Biochemist: The target is the PH domain of mouse cytoplasmic tyrosine-protein kinase BMX: KSILEELLLKKSQQKKKMSPNNYKERLFVLTKTSLSYYEYDKMKRGSRKGSIEIKKIRCVEKVNLEEQTPVERQYPFQIVYKDGLLYVYASNEESRCQWLKALQKEIR

The starting binder is an antibody Fv: VH: QVQLVQSGAEVKKPGASVKVSCKASGYTFTTDSAHWVRQAPGQGLEWMGRIIVDIDIIKYAPRLQDRVTMTRDTSTSTVYMELSSLRSEDTAVYYCARRLANKREYWGQGTTVTVSS VL: DVVMTQSPLSLPVTLGQPASISCKSSQSVLKGRVIGTVNWFQQRPGQSPRRLIYEVSKRASGVPDRFSGSGSGTDFTLKISRVEAEDVGVYYCMQEIRGISTFGQGTRLEIK

The two are predicted to dock like this:
Amino acid sequence: KSILEELLLKKSQQKKKMSPNNYKERLFVLTKTSLSYYEYDKMKRGSRKGSIEIKKIRCVEKVNLEEQTPVERQYPFQIVYKDGLLYVYASNEESRCQWLKALQKEIR
Amino acid sequence: QVQLVQSGAEVKKPGASVKVSCKASGYTFTTDSAHWVRQAPGQGLEWMGRIIVDIDIIKYAPRLQDRVTMTRDTSTSTVYMELSSLRSEDTAVYYCARRLANKREYWGQGTTVTVSS
Amino acid sequence: DVVMTQSPLSLPVTLGQPASISCKSSQSVLKGRVIGTVNWFQQRPGQSPRRLIYEVSKRASGVPDRFSGSGSGTDFTLKISRVEAEDVGVYYCMQEIRGISTFGQGTRLEIK
């Protein structure tokens, strides 16, 4: 039923700069109605850590962040939604493009 | 000039553990990732895992995840791989490969680990 | 379990002639999901491995342009347009999916 699933890096919502574990790996799952992200360990999906209704997403776009992006996760994009902003980091350009295309299609 | 130097050869008995180090020198930043790859005699390459050093995010090969531990010491630009509960099948050359943000990749010289009774 | 299958396993080539190495992924058993990336590595006799190609088709720094990578879906190819003596060695593909990497079994390239 999912349109796209991938292990991506997301930026923590913590306020303090330079805090340990400022980034979290999550399995992102896109469906026609929601974008959800889960703990993922030992090849197994864990608990859901967040979910955003597609109808609440305002835009998705590539970003050029001022801070240095993590090695092996250097293709950031942002998801702007009603209640906030999510920074997500893909491992290659094709992955980022696939996510942008899929999300843009579903939020139209 | 970038160099990766791995710790020296090890001979171990079954059931023991081994910890291999991989130290980088010759660049000014320690933001990198490290992959560990082993090669048994006469065999191909086997990926063991990867650590993204600056944010300490690790993935292990499923076959090894219960026995392998990867750590880092950013103050010395060193990463470590420890393999426990050694078996004769673990006899191999263990390589570290370090990948930088500019996509350059460097390989250590390899560390021979021999597991025998 | 994703398996990467290389062919041929042994590749004798005449100097100056092209060479082509195929790598096929078993990932097709996975449902319509994002495709993982593929790297190619070279291991010359007695040496550590060296990355040649990353992200399917991008040459690593210092790799001659006679090496090229291509592919999509489950089929990937490394080509050498004109084989030179220094190209002798074993070539490996490696696919990364969801943070887990898997090497192919290797292709031994030799000059005949």

Where do they meet?

Structural biologist: All structures and binding effects here are predictions, not measurements. Numbering is sequential along each chain; HC and LC mark the binder's heavy and light chains, and unmarked residues are the target's.

The site mixes acidic and hydrophobic patches. HC S33, HC H35 and HC R99 surround E72 in a target loop, while HC I55 rests against L9, Y23 and P70. On the strands, HC R50 and HC K59 pair with E25, and LC R98 with E5.

Biochemist: What does HC S33E+I55S+R99E do?

Structural biologist: Predicted affinity falls sharply, and no reliable pose emerges. Two partners of E72 become acidic and probably repel it, while serine offers little to the hydrophobic patch.

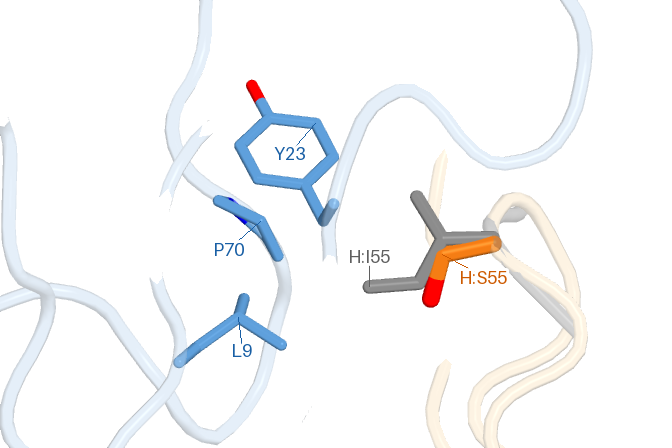
HC I55S overlaid on the earlier pose, with the old side chain gray, the new one orange, and target L9, Y23 and P70 blue. Here and below, any dashes link polar atoms that lie close in one sampled model; the discussion ignores those that don't recur across predictions.

Biochemist: And LC K58F?

Structural biologist: Predicted affinity falls. Lysine only grazes Y75, and phenylalanine finds no lasting partner. The cost may be indirect, since hydrogen bonds from HC A101 to Q74 and LC E55 to Y75 disappear.

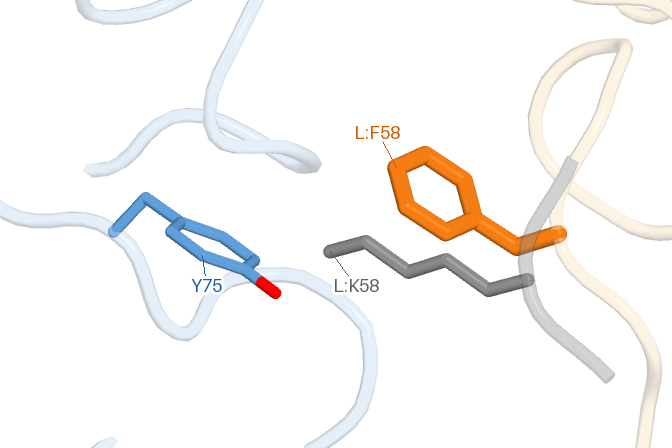
LC K58F near target Y75.

Biochemist: How about HC I52Y+I55W + LC G99E?

Structural biologist: This candidate's predicted affinity falls steeply, and its placement is uncertain. All three residues grow, so crowding is plausible, but no single mutation can be blamed.

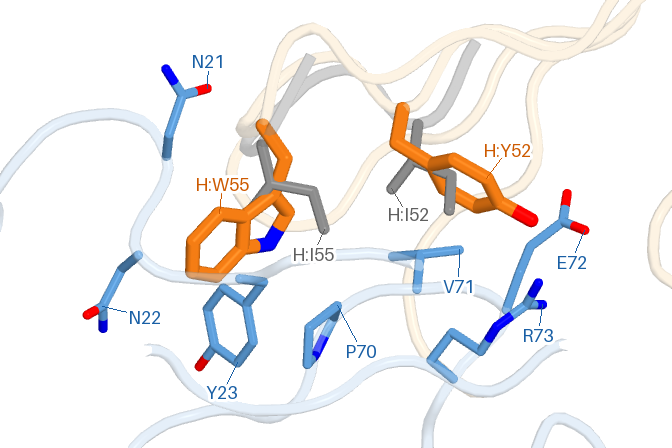
HC I52Y+I55W overlaid on the earlier pose, near target Y23, P70, V71 and E72.

Biochemist: What about HC H35K+L100Y + LC G99F?

Structural biologist: A large fall in predicted affinity, without a dependable pose. The histidine that bonds to E72 is replaced, and aromatic rings may not fit beside V71 and L7.

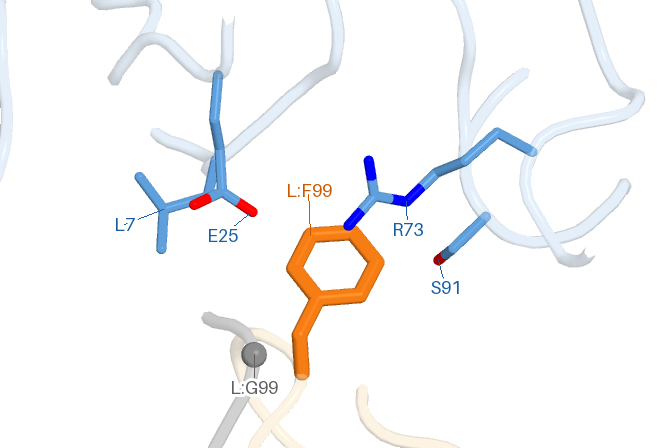
LC G99F near target L7, E25 and R73.

Biochemist: And HC K59G alone?

Structural biologist: Predicted affinity falls a long way. Glycine cannot keep lysine's salt bridge to E25, and polar contacts with E72, Q74 and Y75 vanish elsewhere. That suggests this CDR-H2 lysine helps seat the whole binder.

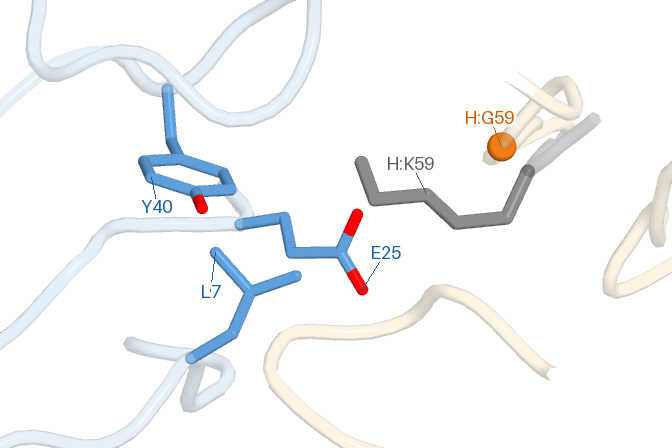
HC K59G near target L7, E25 and Y40.

Biochemist: What comes of HC I52S+I57W+R99K?

Structural biologist: Predicted affinity falls heavily. The original residues lie against V71, E25 and E72, but without a trustworthy new pose the cause stays unresolved.

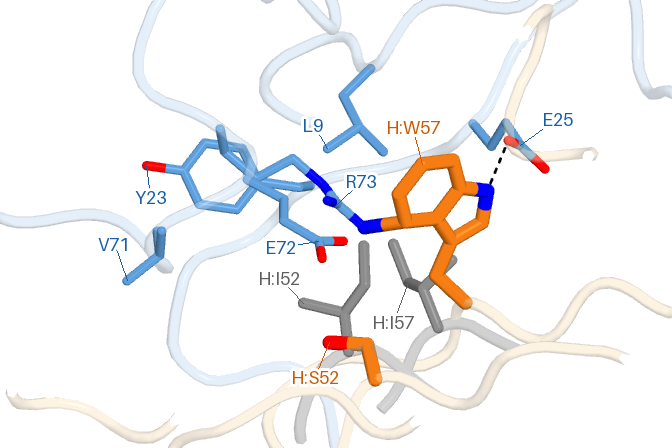
HC I52S+I57W near target Y23, E25, V71 and E72.

Biochemist: And LC G32L+V34N+R98K?

Structural biologist: Predicted affinity is about unchanged, so the start remains the best design so far. LC K98 gives up arginine's E5 salt bridge and settles against L27 and Y40. LC L32 skims the target, and LC N34 loses touch. Gains and losses may cancel.

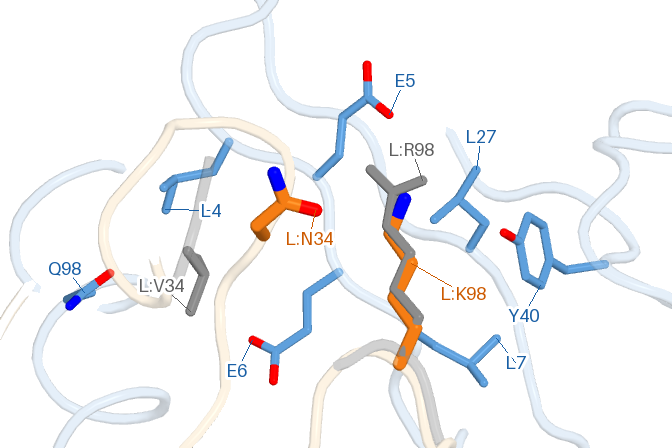
LC V34N+R98K near target E5, L7, L27 and Y40.

Biochemist: What does LC R98F do?

Structural biologist: Predicted affinity rises, making this the best design so far. Instead of pairing with E5 and touching L7, this CDR-L3 residue now lies against E5, E6, L27 and Y40. Covering leucine and tyrosine with a nonpolar ring seems worth more than the salt bridge. LC R33 also gains a backbone hydrogen bond with E5.

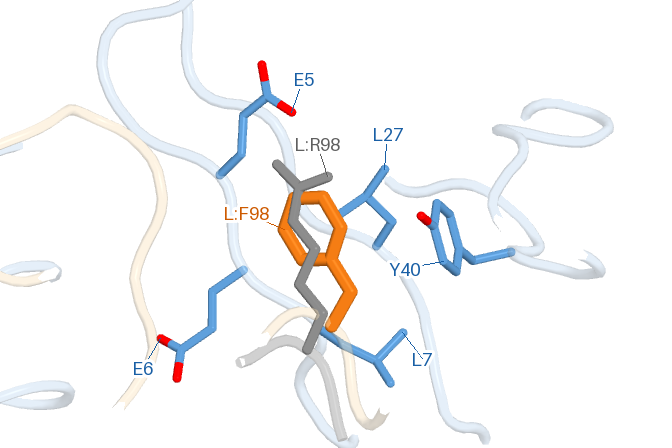
LC R98F near target E5, E6, L27 and Y40.

Biochemist: From there, HC T31W+A101H + LC F98R?

Structural biologist: Predicted affinity falls sharply. HC W31 reaches P70, but HC I55 loses it. LC R98 regains the E5 salt bridge while leaving E6 and L27, and undoing the earlier gain probably contributes.

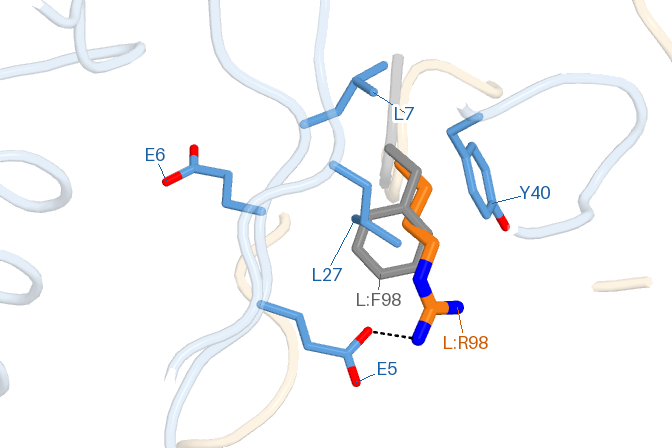
LC F98R near target E5, E6, L27 and Y40.

Biochemist: And LC G32I+I35V+F98Y?

Structural biologist: The fall in predicted affinity is large. Shortening LC I35 to valine keeps its backbone bond to E5 but loses Q98 and W99 on the target's helix. LC Y98 hydrogen-bonds to E5 and leaves E6. Either loss of packing could matter.

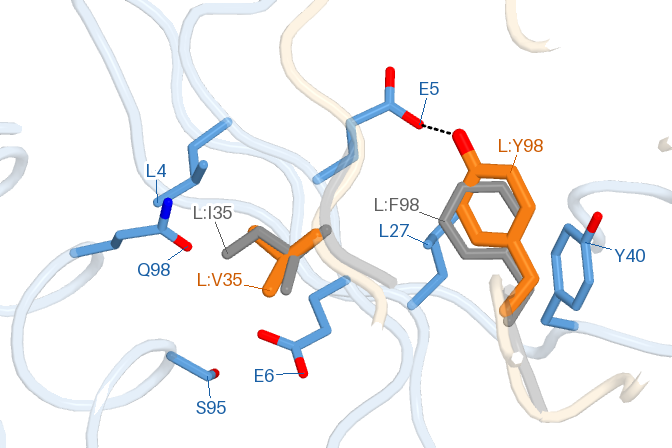
LC I35V+F98Y near target L4, E5, E6, L27 and Y40.

Biochemist: What about LC I35T+F98Y+G99Y?

Structural biologist: Again predicted affinity falls steeply, this time with no credible pose. Two hydrophobic contact residues become more polar and a glycine becomes bulky; any of these might unsettle the light chain.

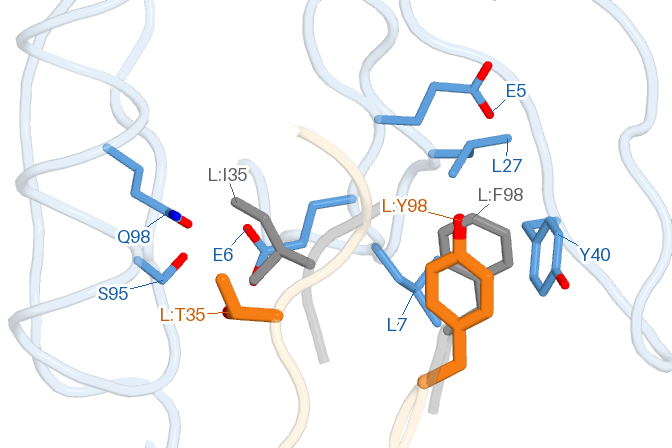
LC I35T+F98Y near target E5, E6, L27 and Y40.

Biochemist: And LC V34I?

Structural biologist: Predicted affinity holds about level, so the candidate is not kept. The extra methyl turns a glancing contact with E5 into packing, and HC R99 pairs with E72, without evident benefit.

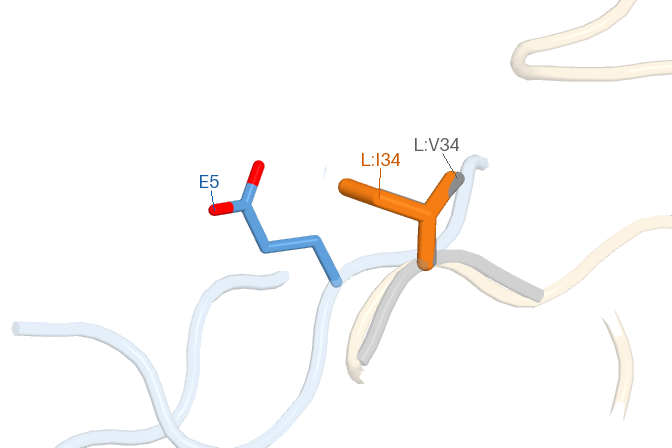
LC V34I beside target E5.

Biochemist: How does HC T31R+I55F+L100G fare?

Structural biologist: Predicted affinity rises, and all three mutations carry forward. Where threonine only brushed the target's loop, HC R31 runs along Q68, T69 and P70, hydrogen-bonding to the backbones of T69 and V71. HC F55 keeps Y23 and P70 but leaves L9, and HC G100 stays marginal. A closer grip on the loop is a plausible cause, though no mutation is isolated.

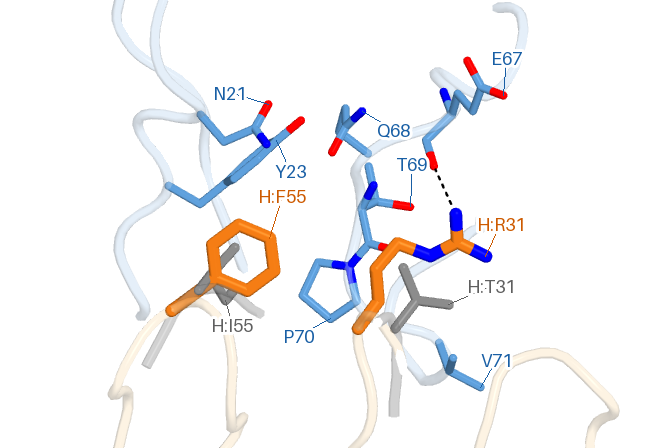
HC T31R+I55F near target Y23, Q68, T69, P70 and V71.

Biochemist: And HC R99I+E105M + LC V34I?

Structural biologist: Another rise in predicted affinity gives a new best design so far. HC I99 rests against E72 in place of arginine's salt bridge, LC I34 meets E5, and HC K103 gains a bond to the S91 backbone. HC M105 has no stable target contact. Since LC V34I alone was neutral earlier, the heavy-chain pair probably matters more.

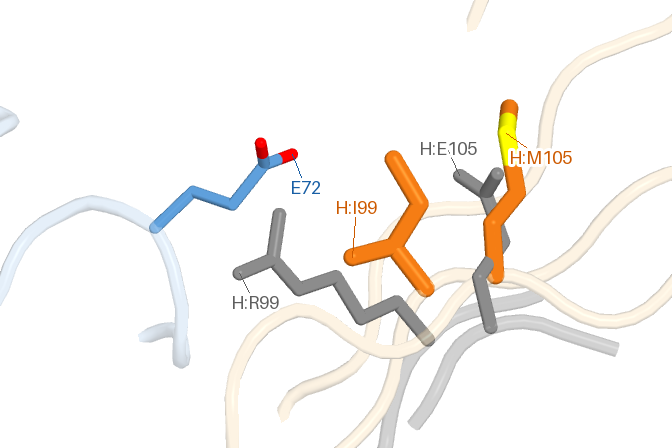
HC R99I+E105M with target E72.

Biochemist: What about HC R31N+G100L + LC F98H?

Structural biologist: Predicted affinity falls, though the contacts explain little. HC N31 keeps most of arginine's contacts but loses the T69 backbone bond. LC H98 has the same neighbours as phenylalanine, although its more polar ring may suit L27 and Y40 less.

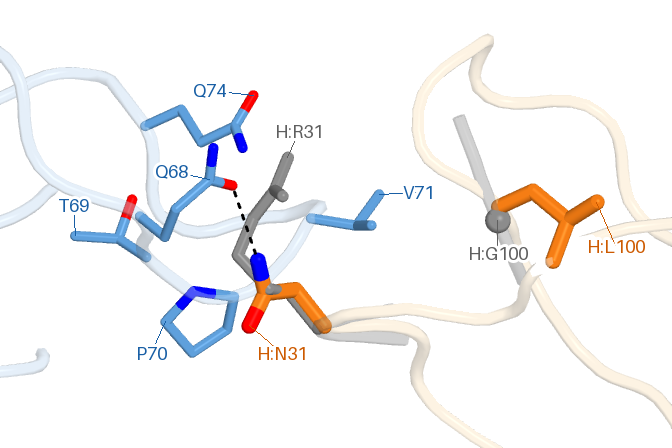
HC R31N+G100L near target Q68, T69, P70 and V71.

Biochemist: And HC R31A+I99A + LC I35Q?

Structural biologist: Here predicted affinity falls far. HC A31 lets go of the loop, while HC A99 still touches E72. LC Q35 hydrogen-bonds to Q98 but loses isoleucine's packing with L4 and W99. New polar contacts apparently cannot replace the lost coverage.

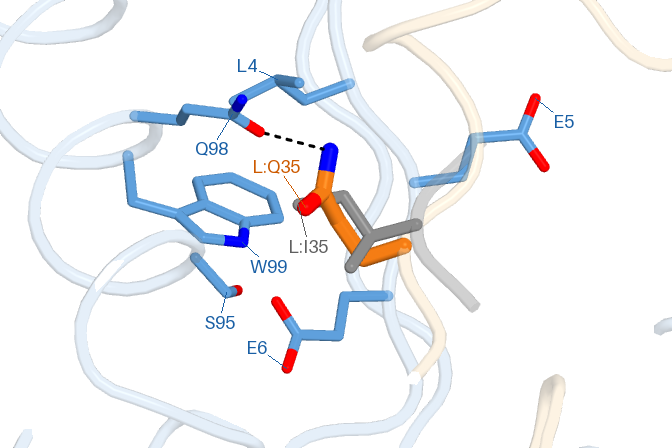
LC I35Q near target L4, E6, Q98 and W99.

Biochemist: What does HC T30W+K59R + LC R33Y do?

Structural biologist: It brings a steep fall in predicted affinity. HC R59 keeps the E25 salt bridge, HC W30 hardly engages, and LC Y33 retains I3 and E5 but loses S2. Bonds to the T69 and S91 backbones also go, yet these modest changes do not clearly explain so large an effect.

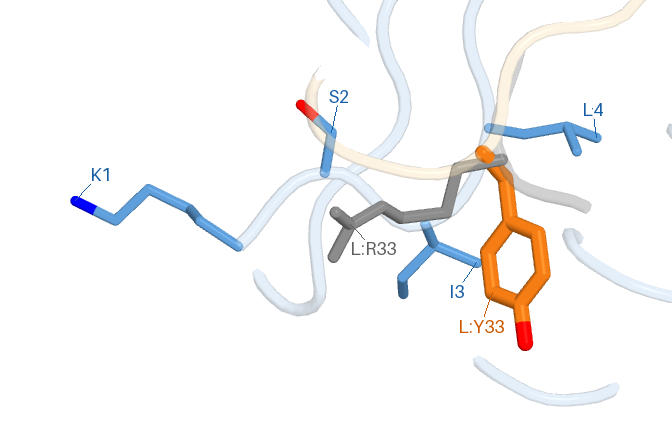
LC R33Y near target S2, I3 and L4.

Biochemist: Which design is best overall?

Structural biologist: The one carrying HC T31R+I55F+R99I+L100G+E105M + LC V34I+R98F, whose predicted affinity is far above the start's: VH: QVQLVQSGAEVKKPGASVKVSCKASGYTFTRDSAHWVRQAPGQGLEWMGRIIVDFDIIKYAPRLQDRVTMTRDTSTSTVYMELSSLRSEDTAVYYCARIGANKRMYWGQGTTVTVSS VL: DVVMTQSPLSLPVTLGQPASISCKSSQSVLKGRIIGTVNWFQQRPGQSPRRLIYEVSKRASGVPDRFSGSGSGTDFTLKISRVEAEDVGVYYCMQEIFGISTFGQGTRLEIK

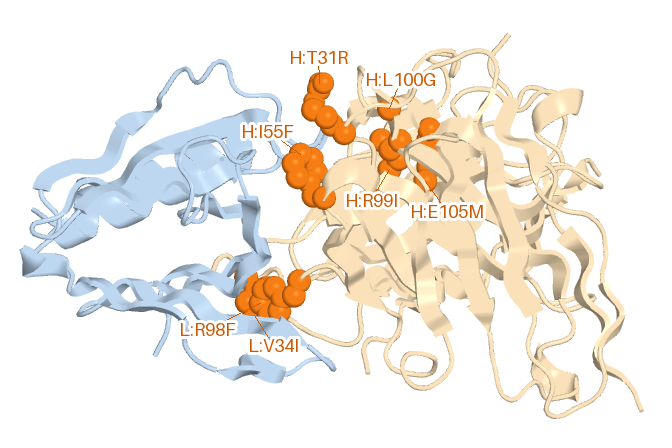
The final complex, with the target pale blue, the binder pale orange and side chains that differ from the start as orange spheres.

Biochemist: So what does this target want from a binder?

Structural biologist: The predictions favor a nonpolar ring at LC 98 against L27 and Y40, and lysine at HC 59 paired with E25. Single mutations support both, along with keeping LC K58, which ends up paired with E94.

Combined mutations point more tentatively to isoleucine at LC 35 reaching L4 and W99, arginine at HC 31 along the Q68–V71 loop, and phenylalanine at HC 55 on Y23 and P70. Backbone bonds from LC R33 and LC I35 hold E5, while E72 accepts a hydrogen bond from HC S33 and packing from HC I99.

The predictions disfavor combinations that put acids beside E72, make LC 35 smaller or polar, or add bulk at LC G99. Acidic as the site is, they do not demand a positive partner for every glutamate: E25 keeps its salt bridges, but around E5 and E72 the favored design relies on packing and hydrogen bonds.